# Antibody Fv design against a Clostridium C_GCAxxG_C_C family protein

The target was a C_GCAxxG_C_C family protein from Clostridium: MNKLQNAAVNFKEGFHCSQCVLEAFSEELGIDKELALKISSCFGGGMCFGETCGAVTGAVMALGLKYGNIKADDKAAKEKTYDVTRDFCEKFKEINGSIICRELMGVDFAHKENRMVAREKGLFKEKCPKYIKDAINIVETMM

Starting Fv, numbered sequentially along each chain: VH: EVTLKESGPALVKPTQTLTLTCTFSGFSASDANFRVGWIRQPPGKALEWLANIFVGDNKFYNPSLKNRLTISKDTSKNQVVLTMTNMDPVDTATYYCARLEGNYPGVWGQGTMVTVSS VL: DIQMTQSPSSLSASVGDRVTITCLASEDISSYLAWYQQKPGKAPKLLIYAADTLESGVPSRFSGSGSGTDYTLTISSLQPEDFATYYCQQYYAVRITFGGGTKVEIK

All structures and outcomes here came from computation, and none was measured by experiment.

## The VL loops

The predicted effect of VL Tyr92Gly/Val94Ile on affinity was severely detrimental. VL Tyr92 had rested against target Ile95 and Lys130 and hydrogen-bonded to target Asp134, while VL Val94 paired its backbone with that of target Glu94 and Ile95. The mutant could not be placed reliably on the target. Glycine removes the ring and loosens the loop, a plausible cause, although the bulkier isoleucine may have contributed.

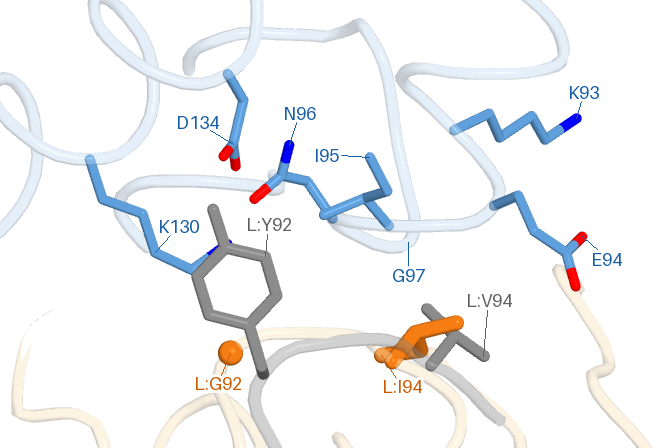
VL Tyr92Gly/Val94Ile, with old side chains in gray, new ones in orange, and target residues including Glu94, Ile95, Lys130 and Asp134 in blue. These views use one predicted model apiece and draw its polar contacts as dashes; the text follows the consensus of the predictions, so the two can differ.

With VL Asp28Gln/Arg95Lys introduced, the computed affinity fell sharply. VL Asp28 had formed a salt bridge with target Lys133, and VL Arg95 another with target Glu94. Glutamine gives up the negative charge, and lysine stays positive but lacks arginine's reach and broad hydrogen-bonding head. Both pairings may have suffered, but no trustworthy binding mode emerged to show it.

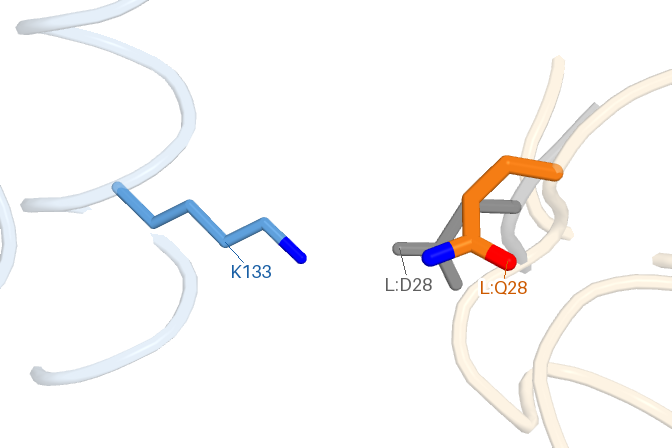
VL Asp28Gln, overlaid on the earlier design's pose, beside target Lys133.

## The VH loops

Between the running best and the VH Ala32Phe/Gly56Arg mutant, the better predicted binder was the running best, by far. VH Ala32 had lain against target Gly106 and Val107, and VH Gly56 had only grazed target Glu103. Both substitutions added considerable bulk. Arginine might seem a natural partner for that glutamate, but the modelled complex was too uncertain to reveal what either new side chain did.

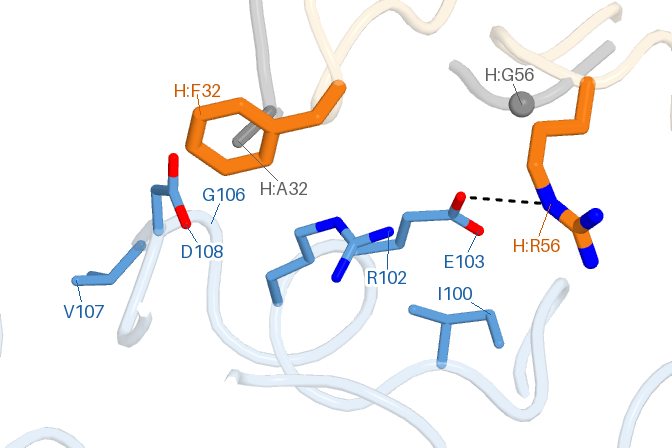
VH Ala32Phe/Gly56Arg near target Arg102, Glu103 and Gly106 to Asp108.

Carrying VH Val55Glu/Asn103Met, the Fv was expected to bind much more weakly than the running best. VH Val55 had leaned on target Glu103, and VH Asn103 had hydrogen-bonded to the backbone of target Ile95. The mutant had no dependable placement. Repulsion between neighboring glutamates and loss of the asparagine amide were both possible causes.

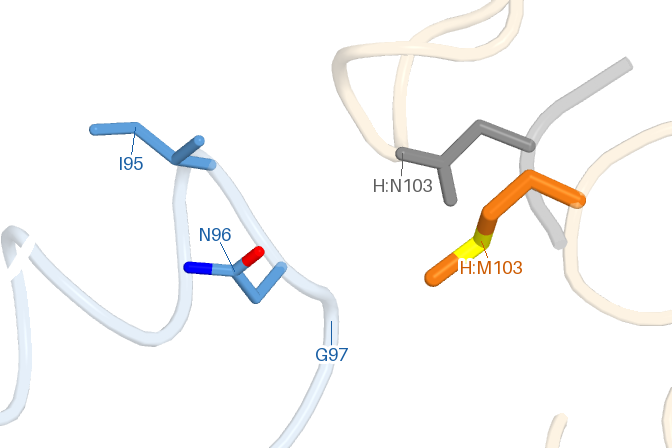
VH Asn103Met beside target Ile95, Asn96 and Gly97.

Frankly, VH Ala32Arg/Arg35Thr looked like a long step backward in the predictions. VH Arg35 had reached the backbone of target Asn96 with a hydrogen bond, a distance threonine is probably too short to span. At VH position 32, a long cation replaced the small methyl against target Gly106 and Val107. With no credible docking, the effects could not be separated.

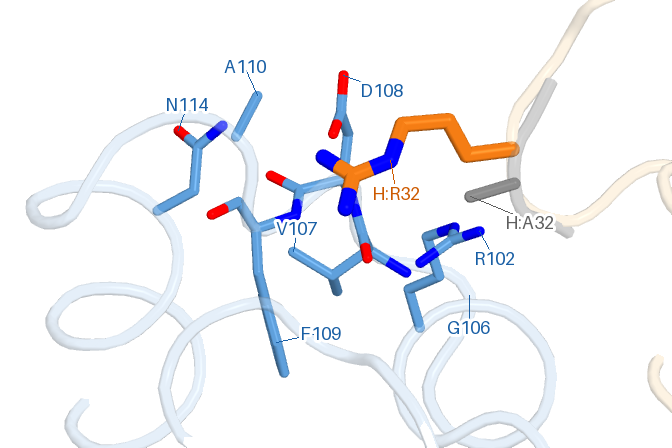
VH Ala32Arg, superimposed on the earlier design's pose, near target Arg102 and Gly106 to Ala110.

Following VH Val55Leu/Phe60Pro, the complex was computed to be far less stable, and its geometry was unresolved. VH Phe60 had covered target Lys93 and Gly97, where the absence of a side chain lets a ring approach the backbone. Proline removes that ring and can distort the chain. It seemed a likelier cause than the modest enlargement of VH Val55 against target Glu103, though neither was tested alone.

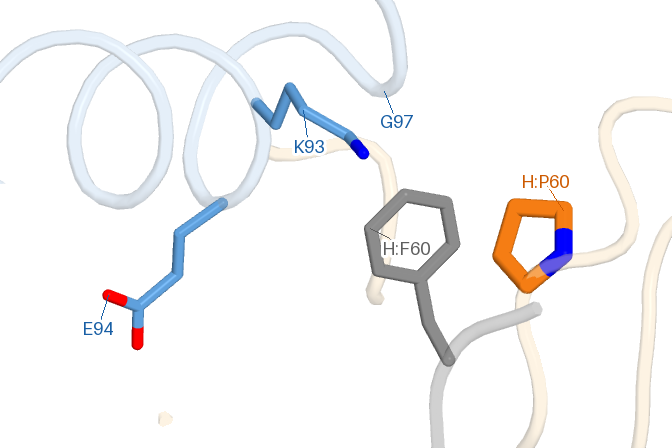
VH Phe60Pro beside target Lys93, Glu94 and Gly97.

The expected effect of VH Asn33Thr/Arg35His on affinity was strongly detrimental. VH Asn33 had touched target Gly106, and VH Arg35 had bonded to the target Asn96 backbone; their replacements could not be located with confidence. Both mutants that shortened VH Arg35 fared badly, suggesting that its reach or charge mattered, although each carried another substitution.

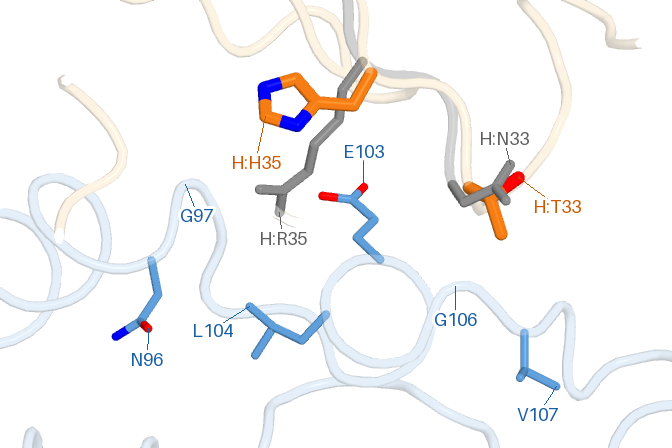
VH Asn33Thr/Arg35His near target Asn96, Gly97, Glu103 and Gly106.

With VH Ala32Met/Gly56Glu introduced, predicted affinity held roughly steady, and the starting design remained the running best. VH Met32 kept alanine's contacts with target Gly106 and Val107 and extended to target Arg102 and Asp108. VH Glu56 pressed against target Glu103, bringing like charges together. Better packing and repulsion may have cancelled, or neither may have mattered much.

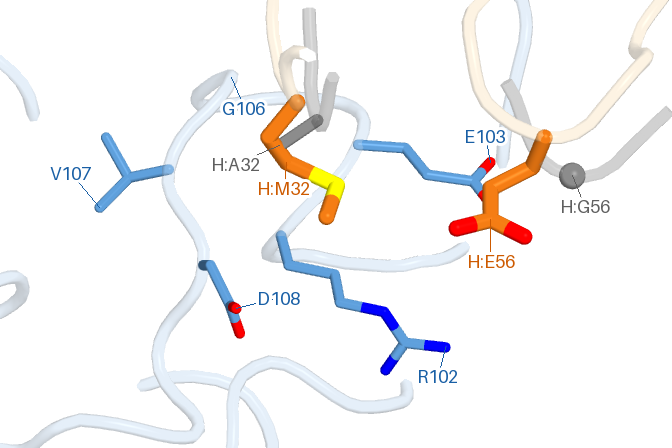
VH Ala32Met/Gly56Glu with target Arg102, Glu103 and Gly106 to Asp108.

## The target's Gly106 loop, Ile95 and lysine-rich helix

Between the running best and the VH Ala32Phe/VL Ala93Thr mutant, the better predicted binder was the mutant, and both substitutions were carried forward. VH Phe32 spread beyond target Gly106 and Val107 onto Arg102 and Asp108. VL Thr93 settled against target Ile95, which alanine had only brushed, while VL Tyr92 lost its contact there. Either larger side chain could have filled spare room. Since phenylalanine was acceptable here, VH Gly56Arg became the likelier source of the earlier loss.

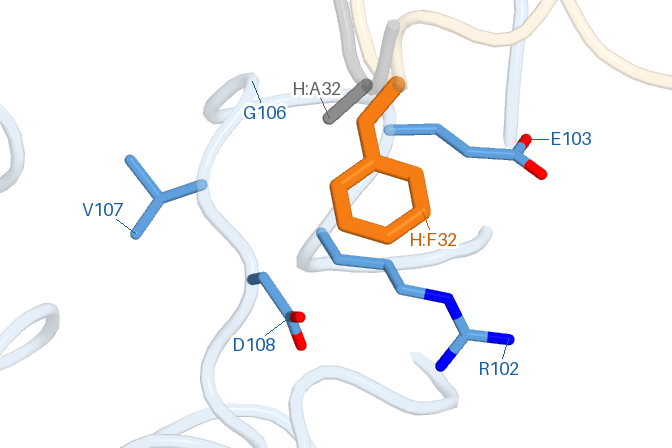
VH Ala32Phe with target Arg102, Glu103 and Gly106 to Asp108.

Carrying VH Gly102Asp/VL Ser30Asp, the Fv was predicted to be a stronger binder, and it became the running best. VL Asp30 turned serine's hydrogen bond with target Lys133 into a salt bridge, while VL Asp28 lost its own bridge to that lysine. VH Asp102, like the glycine before it, made no consistent contact. Extra negative charge may have suited this lysine-rich helix, but the exchange of partners did not fully explain the gain.

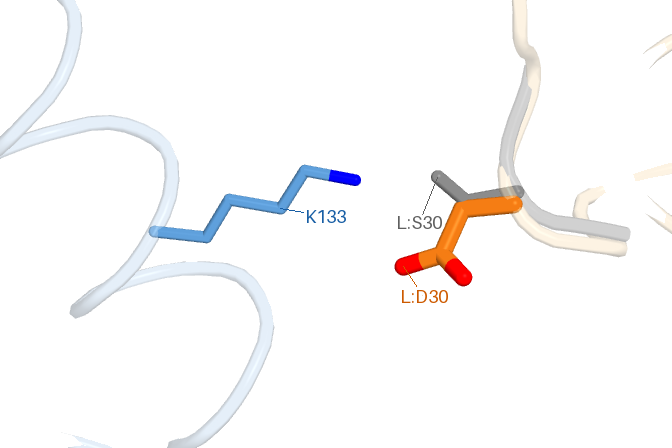
VL Ser30Asp beside target Lys133.

## Target Glu103 and the surrounding surface

On balance, VH Gly56Asn/Asn103Val looked like a step backward in modelled binding and was dropped. VH Asn56 gained packing and a hydrogen bond with target Glu103. VH Asn103 had by then only skimmed target Ile95, and valine made no lasting contact. Elsewhere, VH Arg35 switched from the backbone of target Asn96 to that of Glu103, and VH Asn58 bonded to the target Gly97 backbone. VH Asn33 lost its packing against target Gly106, as did VL Val94 against target Glu94. The new bonds apparently did not repay this wider rearrangement.

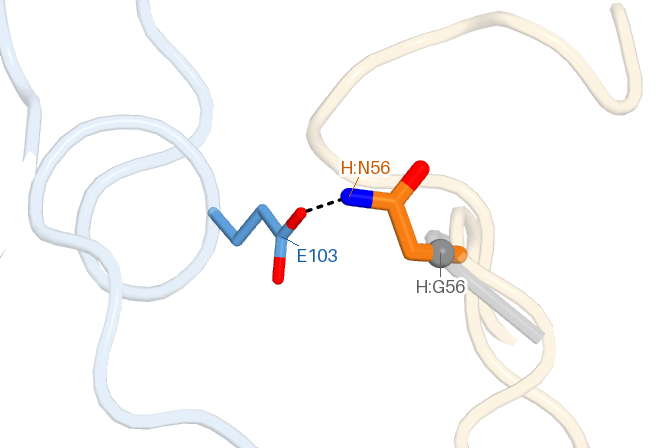
VH Gly56Asn beside target Glu103.

Following VH Asn33His/VL Thr93Tyr, the complex was computed to be about equally stable, so the running best stood. VH His33 lay against target Gly106 and VL Tyr93 against target Ile95, just as their predecessors had, and VL Tyr92 added packing against target Asp134. Both positions seemed to have room for a ring, without evident benefit in this combination.

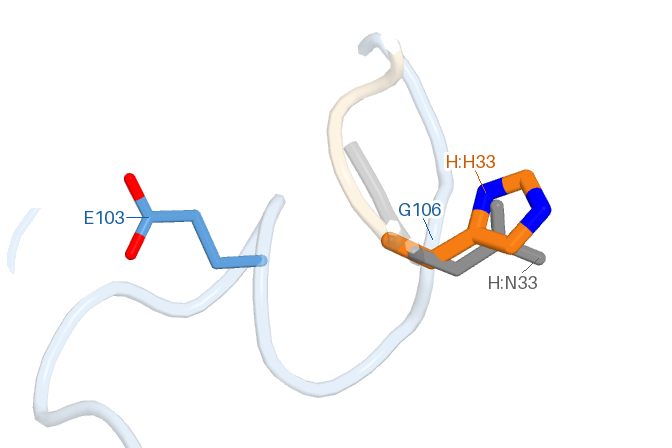
VH Asn33His near target Glu103 and Gly106.

The predicted effect of VH Phe32Glu/VL Tyr32Asp on affinity was detrimental, and neither substitution was kept. VH Glu32 covered the same patch as phenylalanine and added a salt bridge with target Arg102, but sat close to the like-charged target Glu103. VL Asp32 scarcely reached target Lys130, against which tyrosine had packed. Repulsion or lost aromatic surface may have outweighed both the bridge and new packing of VL Arg95 against target Glu94.

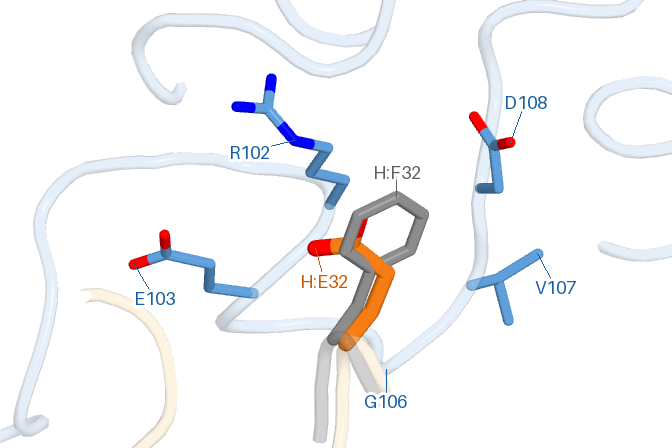
VH Phe32Glu among target Arg102, Glu103 and Gly106 to Asp108.

With VH Val55Tyr/VL Thr93Tyr introduced, the modelled affinity rose, and the mutant became the running best. The tyrosines kept the existing partners, target Glu103 and Ile95 respectively, and VH Asn58 gained a hydrogen bond to the target Gly97 backbone. A ring can cover more of a glutamate's carbon chain than valine can, without adding charge. The earlier neutral mutant containing VL Tyr93 hinted that VH Tyr55 mattered more, but neither was isolated.

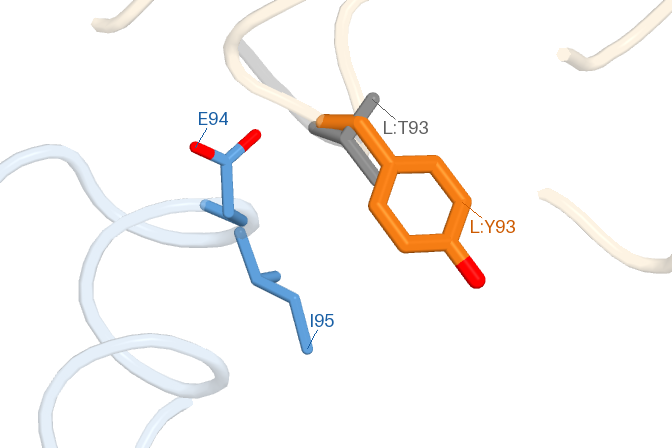
VL Thr93Tyr beside target Glu94 and Ile95.

## The whole interface

The best design overall combined VH Ala32Phe/Val55Tyr/Gly102Asp with VL Ser30Asp/Ala93Tyr: VH: EVTLKESGPALVKPTQTLTLTCTFSGFSASDFNFRVGWIRQPPGKALEWLANIFYGDNKFYNPSLKNRLTISKDTSKNQVVLTMTNMDPVDTATYYCARLEDNYPGVWGQGTMVTVSS VL: DIQMTQSPSSLSASVGDRVTITCLASEDIDSYLAWYQQKPGKAPKLLIYAADTLESGVPSRFSGSGSGTDYTLTISSLQPEDFATYYCQQYYYVRITFGGGTKVEIK

It was predicted to bind far better than the starting Fv, with moderate confidence in the modelled interface. In this model VH Asp102 formed a salt bridge with target Lys127, unseen when the aspartate was introduced, and VL Tyr92 again touched target Ile95.

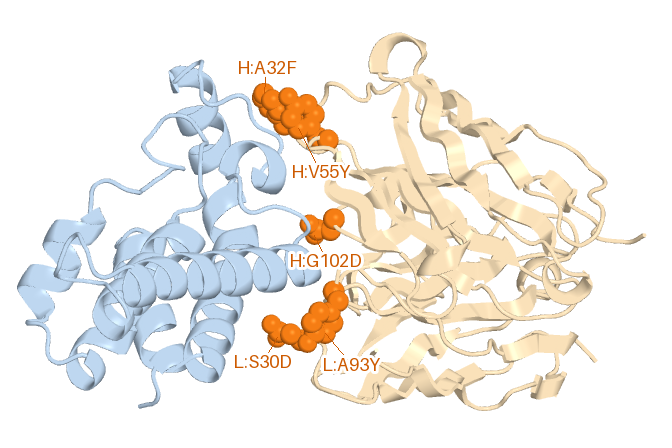
The final complex, with the target in pale blue, the Fv in pale orange, and side chains that differ from the start as orange spheres.

The predictions favored broad aromatic coverage of this target: VH Phe32 on target Arg102 and Gly106 to Asp108, VH Tyr55 on target Glu103, VH Phe54 and Phe60 over target Gly97, and VL Tyr32, Tyr92 and Tyr93 around target Ile95 and Lys130. They also favored aspartates at VL 30 and VH 102, facing target Lys133 and Lys127. The preferred designs retained VL Arg95 against target Glu94, VH Arg35 against the target Asn96 backbone, and the backbone pairing of VL Val94.

The predictions disfavored mutants that shortened those arginines or removed interface rings. Acids near target Glu103 and replacements for VH Gly56 never appeared in an improved mutant, even when they added a salt bridge or hydrogen bond. Because substitutions always came in pairs and VH Phe54 was never varied, each positional preference remains an inference.